# Recognition of a PqqD family protein by a nanobody

The surface that this nanobody covered on its target, a bacterial PqqD family protein, comprised an exposed helix, a largely hydrophobic groove beside it, and an extended segment near the N-terminus.

Target sequence: MNSRYYVPMNDNSVIVRADGWLTAWIDNDLMMMHAESNFYLNLSGSGGRIWELLEHPCTVPDLCNALASEFDIQPETVRPEVLAFLDQLFLRKAIDVDPPILA

Starting nanobody: QVQLQESGGGLVQPGGSLRLSCAASGRISSINVMSWFRQAPGKEREFVATAGSSGLFTFYADSVQGRFTVSRDNAKNTVYLQMNSLKPEDTAVYYCAIYDYGSSGEYSIYWGQGTQVTVSS

A model of the two together, with the target as the first chain:
Amino acid sequence: MNSRYYVPMNDNSVIVRADGWLTAWIDNDLMMMHAESNFYLNLSGSGGRIWELLEHPCTVPDLCNALASEFDIQPETVRPEVLAFLDQLFLRKAIDVDPPILA
Amino acid sequence: QVQLQESGGGLVQPGGSLRLSCAASGRISSINVMSWFRQAPGKEREFVATAGSSGLFTFYADSVQGRFTVSRDNAKNTVYLQMNSLKPEDTAVYYCAIYDYGSSGEYSIYWGQGTQVTVSS
Repeated sequence: MNSRYYVPMNDNSVIVRADGWLTAWIDNDLMMMHAESNFYLNLSGSGGRIWELLEHPCTVPDLCNALASEFDIQPETVRPEVLAFLDQLFLRKAIDVDPPILA
Repeated sequence: QVQLQESGGGLVQPGGSLRLSCAASGRISSINVMSWFRQAPGKEREFVATAGSSGLFTFYADSVQGRFTVSRDNAKNTVYLQMNSLKPEDTAVYYCAIYDYGSSGEYSIYWGQGTQVTVSS
């Protein structure tokens, strides 16, 4: 069964951390807890690195370029993995996506 | 077309282990994201785990964190799910999925046929 979906973000979208998440590194994992909802999220390795990069707002290409440089991989190769990861964060309300400013 | 074949399901006692496999074949331009989902009777299909081809990204649903491990063999286009400390709540049909992301933020999901995992109480 094949389905076509739209991810809520594209290369022009600005990705930001959502409010209310407390974080701590435990070994190689970034442990996240949302204080008001009591949801937990554990980000291993590079997932935690994306969270660190989102200390400041980033676009999808910004994240891909940073990871590509850090891990010596092409941005276009990592892009699908980054999008899949951001989708999981978005579904758990860990990030927000700022749309273009409308006139 | 992409073909996905899951295997490794079965009946196991609580606390036991199983290892699932999913091999992808067919005309595939790139398989960068392979995921596992599961669906228990009467419930919606839920995310379990994802493995990226680069080895940089793995992540898990909260309910399986620490008990399940996803891995892949890129040479074989195969993703694995090692399931330890199984609970009756893990009983479900487990599905392999491939995400095919487009340049405009769209994507498609290709599903396997599923493999039954039953954890008897």

All structures were computed, and every verdict on binding came from assessing those modelled interfaces, not from measurement. Residues are numbered sequentially along each chain, without an antibody numbering scheme.

At the start, the binder's CDR2 loop placed F57 in the groove and hydrogen-bonded to target E81 on the helix. CDR3 laid Y101 against that helix and ran along the target's N-terminal segment. In each round, mutations were made on the baseline, the best design up to that point.

## Round 1: F to S at position 57, E to K at 106, S to Y at 108

Predicted binding was essentially unchanged, and the baseline stood. Binder F57 had filled the groove among target I50, L67, V82 and F85; in a shifted pose, the small serine touched L43 and F85. In CDR3, K106 turned a salt bridge with target R4 into a like-charge pairing, while Y108 gained packing against target S3 and R4, perhaps offsetting the losses.

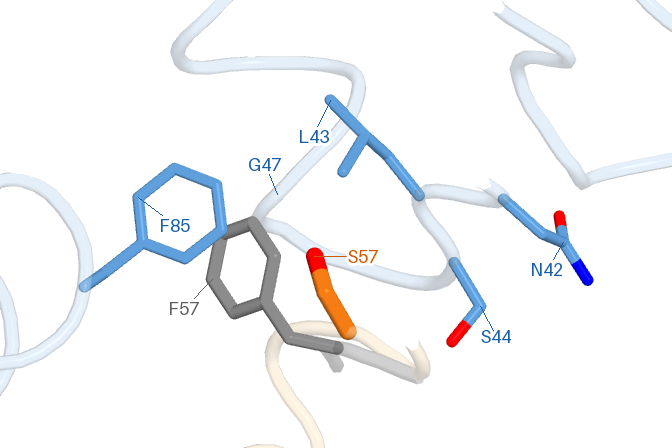
F to S at position 57 near target L43 and F85, with the old binder laid onto the new pose (old side chain gray, new orange, target residues blue). Each close-up shows one of several predicted models, with close polar atoms joined by dashes; some don't hold up in repeat predictions, and the text doesn't count them.

## Round 2: G to Y at position 52, G to I at 105

The variant was predicted to bind far worse and could not be placed reliably. Binder G52 had grazed target E81, and G105 had shared a backbone hydrogen bond with target V7. Either site may have lacked room for a bulky side chain.

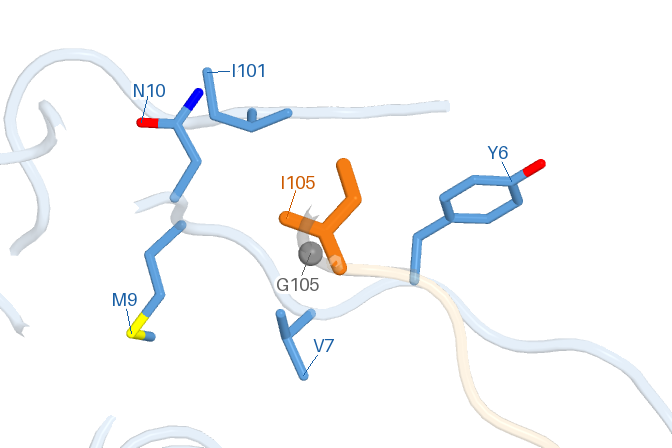
G to I at position 105, with target Y6, V7 and M9.

## Round 3: Y to R at position 107, I to V at 109

These CDR3 mutations were predicted to be tolerated, but brought no gain and were not kept. Binder R107 formed a salt bridge with target D87, while backbone hydrogen bonds to target S3, Y5 and V7 disappeared and the shorter V109 lost its packing against target Y5. Gain and loss plausibly cancelled.

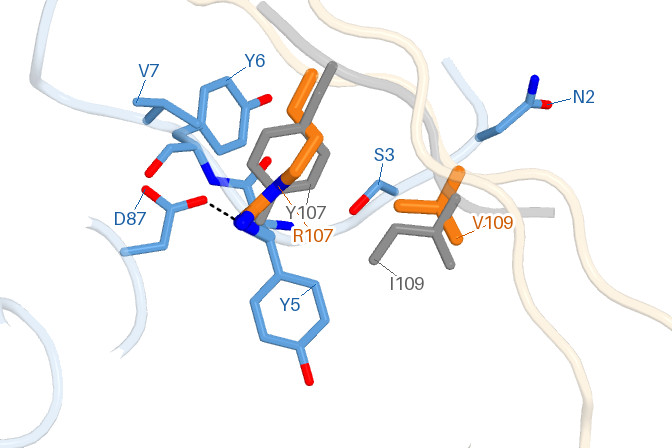
Y to R at position 107 and I to V at 109, with target S3, Y5 and D87.

## Round 4: I to S at position 31, Y to F at 99, Y to R at 107

This combination came out ahead in the prediction and became the baseline. Binder R107 again paired with target D87 and now hydrogen-bonded to the target's V7 backbone. In CDR1, S31 met target T77, and in CDR3, F99 brushed target Y5; neither predecessor had made steady contact. Retaining binder I109 may have let the salt bridge pay off, although no mutation was tested alone.

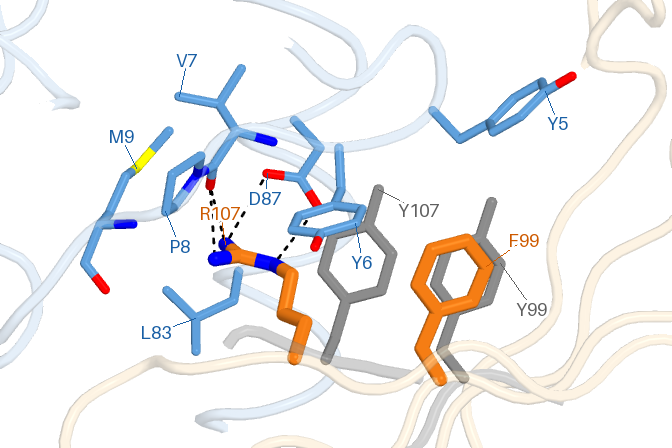
Y to R at position 107 and Y to F at 99, with target Y5, V7 and D87.

## Round 5: G to D at position 55, F to S at 57

Predicted binding was greatly reduced. Binder D55 brought a negative charge beside target E81, and S57 exchanged the groove packing for a hydrogen bond to the target's N42 backbone as the pose moved. Since serine had been tolerated in round 1, on another baseline, charge repulsion was the likelier cause, perhaps compounded by the vacated groove.

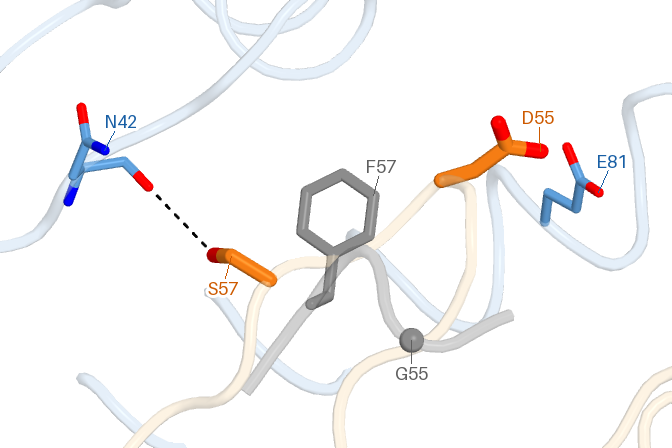
F to S at position 57 and G to D at 55 near target N42 and E81, with the old binder laid onto the new pose.

## Round 6: S to I at position 53, F to K at 59

This CDR2 pair was predicted to weaken binding severely. Binder F59 had rested against target L43, F85, Q88 and R92, whereas lysine found no stable partner and the nanobody shifted. A positive charge probably suited this partly hydrophobic, arginine-bordered patch poorly. Binder I53 picked up a contact with target T77.

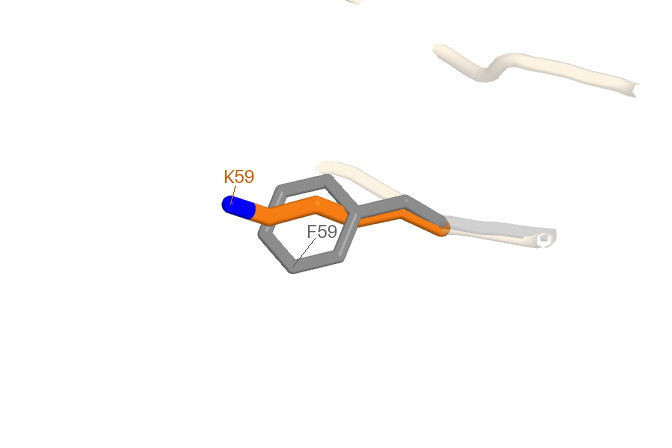
F to K at position 59, with the old binder laid onto the new pose and no target residue near enough to draw.

## Round 7: S to T at position 53, S to R at 54, I to E at 109

The design came out behind in the prediction. Binder T53 and R54 both bonded to target E81 through their backbones, but the hydrogen bond from the S54 hydroxyl was gone. Binder E109 also gave up isoleucine's packing against target Y5 and Y6, aromatic surfaces unlikely to favor a carboxylate.

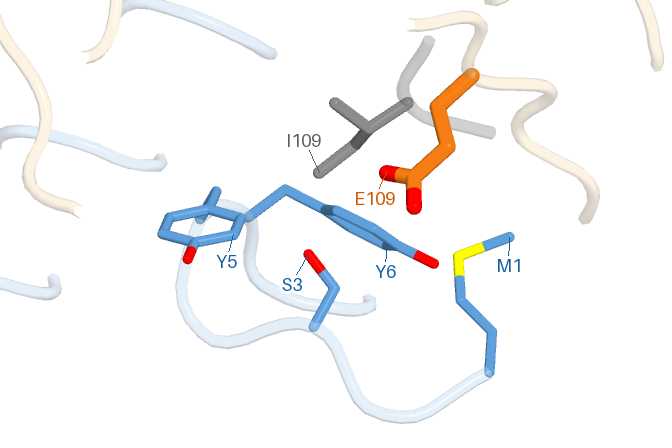
I to E at position 109, with target S3, Y5 and Y6.

## Round 8: L to I at position 56, Y to F at 101

Predicted binding stayed about level, so the baseline was retained. Binder I56 preserved the contacts with target S46 and F71 and added I73. Binder F101 covered target P80, L83 and A84 as tyrosine had, suggesting that the ring mattered more than its hydroxyl.

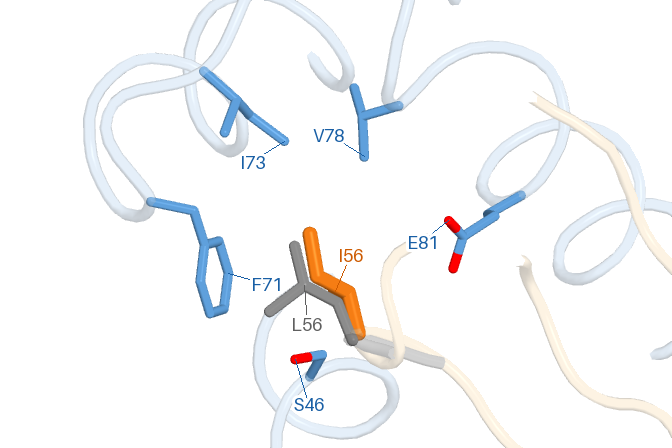
L to I at position 56, with target S46, F71 and I73.

## Round 9: F to L at position 59, F to G at 99

Removing both rings was predicted to be damaging. Binder L59 still reached target F85 and Q88, but no longer L43 or R92. With glycine at 99, both that position and framework F37 lost touch with target Y5. Thinner packing at either site could explain the decline.

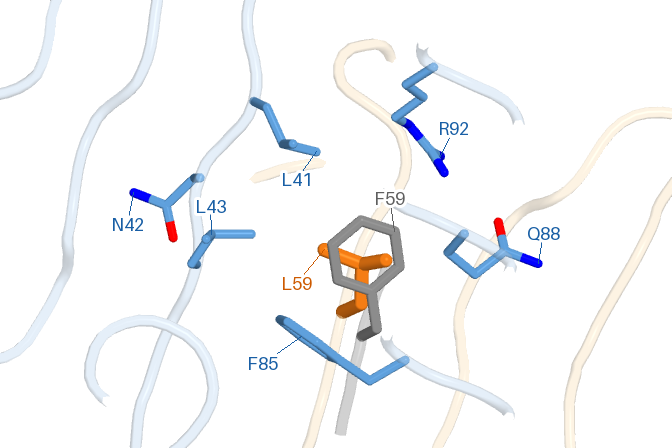
F to L at position 59, with target L43, F85, Q88 and R92.

## Round 10: S to E at position 103, I to L at 109

The prediction put this variant roughly even with the baseline, which remained. Binder L109 lay against target Y5 and Y6 just as isoleucine had. Binder E103 lost a backbone hydrogen bond to target R79, apparently at little cost.

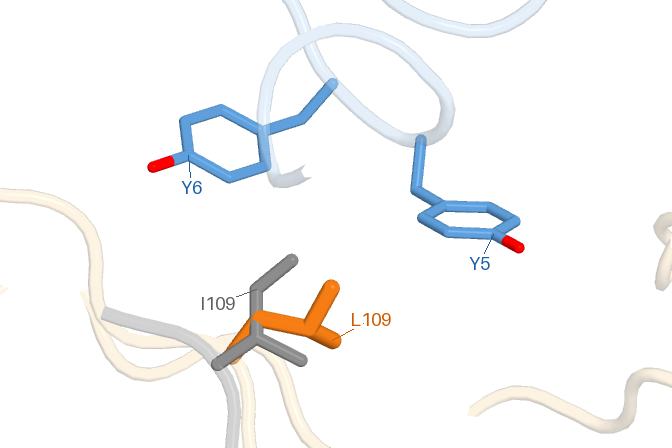
I to L at position 109, with target Y5 and Y6.

## Round 11: S to N at position 53, T to F at 58, R to H at 107

Together these were predicted to weaken binding. Binder H107 hydrogen-bonded to the backbone of target V7 and M9 but, being shorter and mostly uncharged, made no salt bridge with D87. That loss may have outweighed the new bonds. In CDR2, N53 gained a backbone hydrogen bond to target E81, while F58 lost one to target S44.

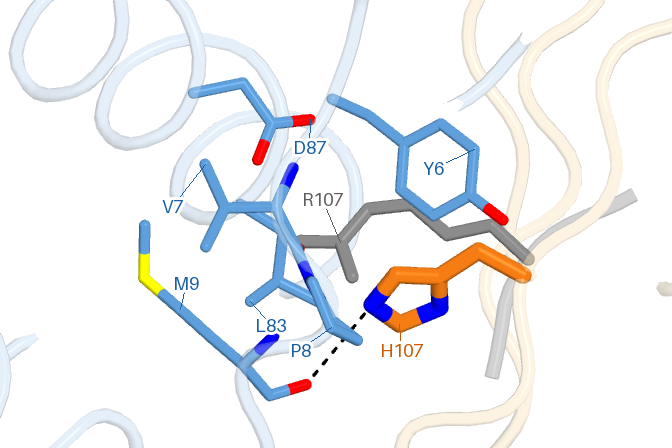
R to H at position 107, with target V7, M9 and D87.

## Round 12: S to L at position 53, G to M at 102

Predicted binding improved, and both mutations were carried forward. Binder L53 made a backbone hydrogen bond to target E81, M102 gave up one to target R79, and binder F59 extended its packing to target L41. The contacts did not clearly explain the gain, since the same bond from position 53 had appeared in rounds 7 and 11.

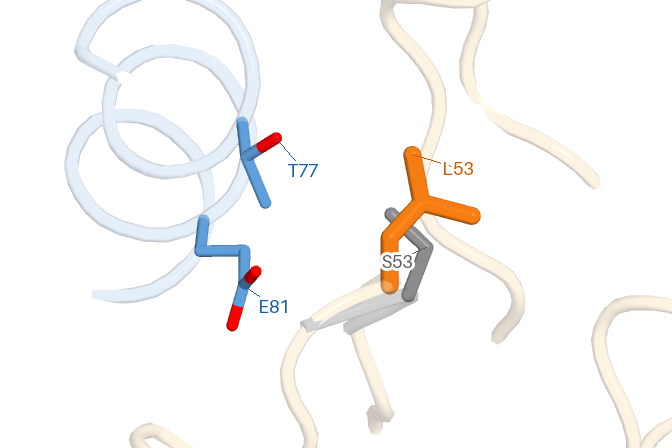
S to L at position 53, with target T77 and E81.

## Round 13: S to Y at position 54, Y to I at 101

The variant fell far behind in the prediction, with no dependable pose. Binder S54 had hydrogen-bonded to target E81, and Y101 had covered the helix while bonding to target D87. Crowding at the first site or loss of the flat ring at the second could have been responsible.

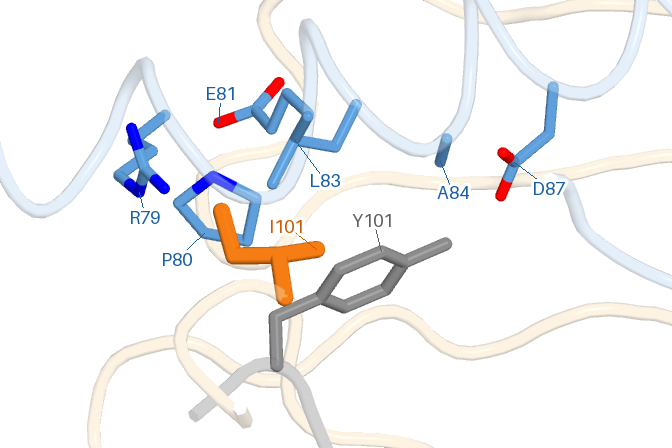
Y to I at position 101, laid onto the earlier pose beside target P80, L83, A84 and D87.

## Round 14: L to F at position 56, F to L at 99

This exchange was predicted to bind much worse. Binder F56 actually broadened its packing, reaching target L67 and V78. However, binder L99 and F37 both lost target Y5, echoing round 9, and binder F57 lost target F71. Extra contacts at one position were thus no guarantee of a better interface.

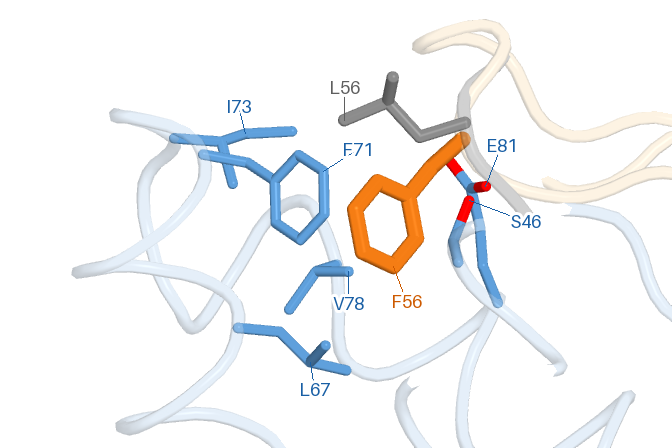
L to F at position 56, with target S46, L67, F71 and V78.

## Round 15: F to W at position 59, Y to V at 101, R to K at 107

Predicted binding dropped sharply, and no reliable complex emerged. In the binder, tryptophan may have overfilled the site between target L41, L43 and F85, valine offered the helix less surface, and lysine may have reached target D87 less well. Their effects could not be separated.

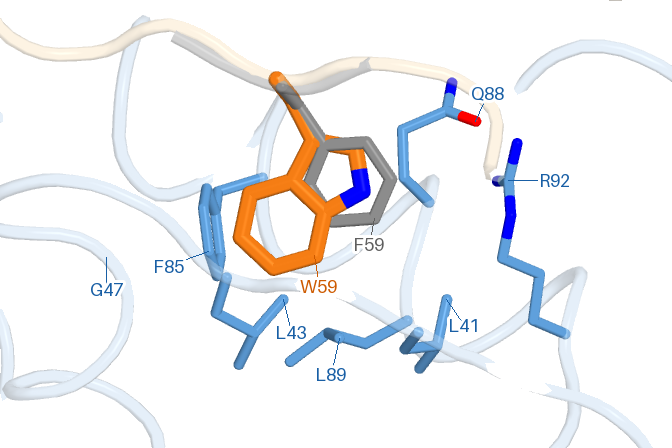
F to W at position 59, laid onto the earlier pose among target L41, L43, F85 and Q88.

## Round 16: L to R at position 53, F to I at 57

These CDR2 mutations were predicted to strengthen binding and entered the baseline. Binder I57 kept target I50, gave up S46, L67, F71 and V78, and gained V82 and F85. Binder R53 preserved the backbone hydrogen bond to target E81, and the backbones of binder L56 and I57 now joined it. The smaller hydrophobe may have let the loop close around the carboxylate, though arginine could also have contributed.

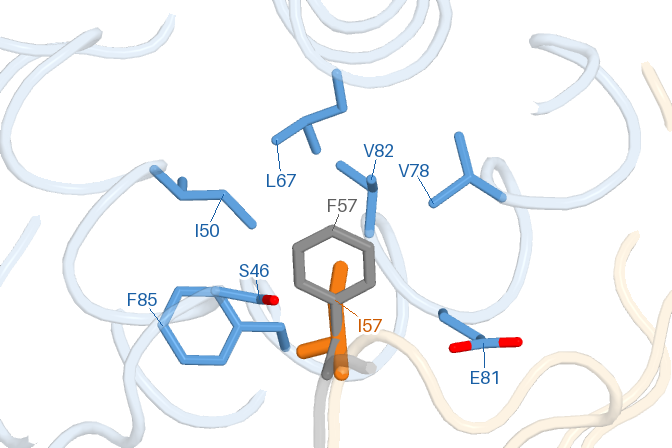
F to I at position 57, with target I50, E81, V82 and F85.

## Round 17: L to R at position 56, F to E at 59, Y to M at 101

The set was predicted to be highly damaging and left the pose uncertain. Charges replaced the binder's hydrophobic contacts with target F71 and with the patch around target F85, while methionine removed the ring from the helix face. Each plausibly disrupted packing.

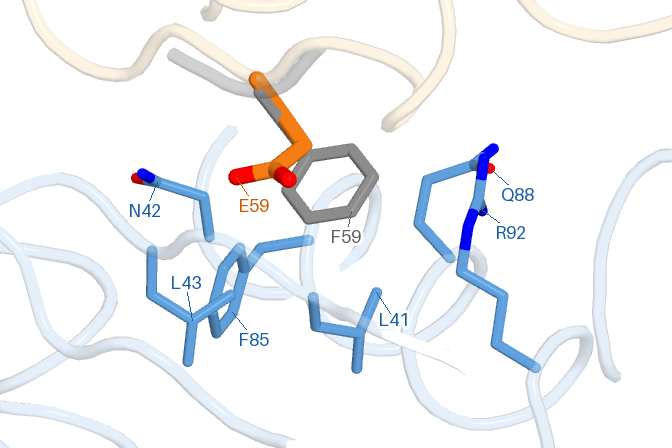
F to E at position 59, laid onto the earlier pose near target L41, L43, F85 and R92.

## The resulting design

The best design came from round 16 and was predicted to bind far better than the start. It carried I to S at position 31, S to R at 53, F to I at 57, Y to F at 99, G to M at 102 and Y to R at 107.

Final nanobody: QVQLQESGGGLVQPGGSLRLSCAASGRISSSNVMSWFRQAPGKEREFVATAGRSGLITFYADSVQGRFTVSRDNAKNTVYLQMNSLKPEDTAVYYCAIFDYMSSGERSIYWGQGTQVTVSS

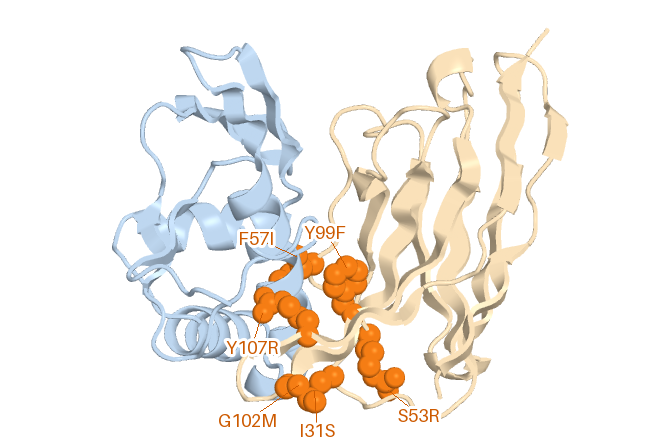
The final complex, with the target pale blue, the binder pale orange and the side chains that differ from the start as orange spheres.

## What this target wants from a binder

Because mutations always came in groups, preferences at single positions remain inferences. In CDR2, the predictions favored backbone hydrogen bonds around target E81, supported by serine at binder position 54. They favored leucine or isoleucine at 56 against target F71, isoleucine at 57 in the groove, and phenylalanine at 59 against target L43 and F85.

In CDR3, they favored an aromatic ring at 101 on the helix, arginine at 107 opposite target D87, phenylalanine at 99 beside target Y5, and isoleucine or leucine at 109 against target Y5 and Y6. Positions 102 and 103 could give up their bonds to target R79.

The predictions disfavored designs that placed an acid beside target E81, put charges at binder positions 56 or 109, replaced binder F59, removed the ring at 99 or 101, or added bulk at 54 or at 52 and 105 together.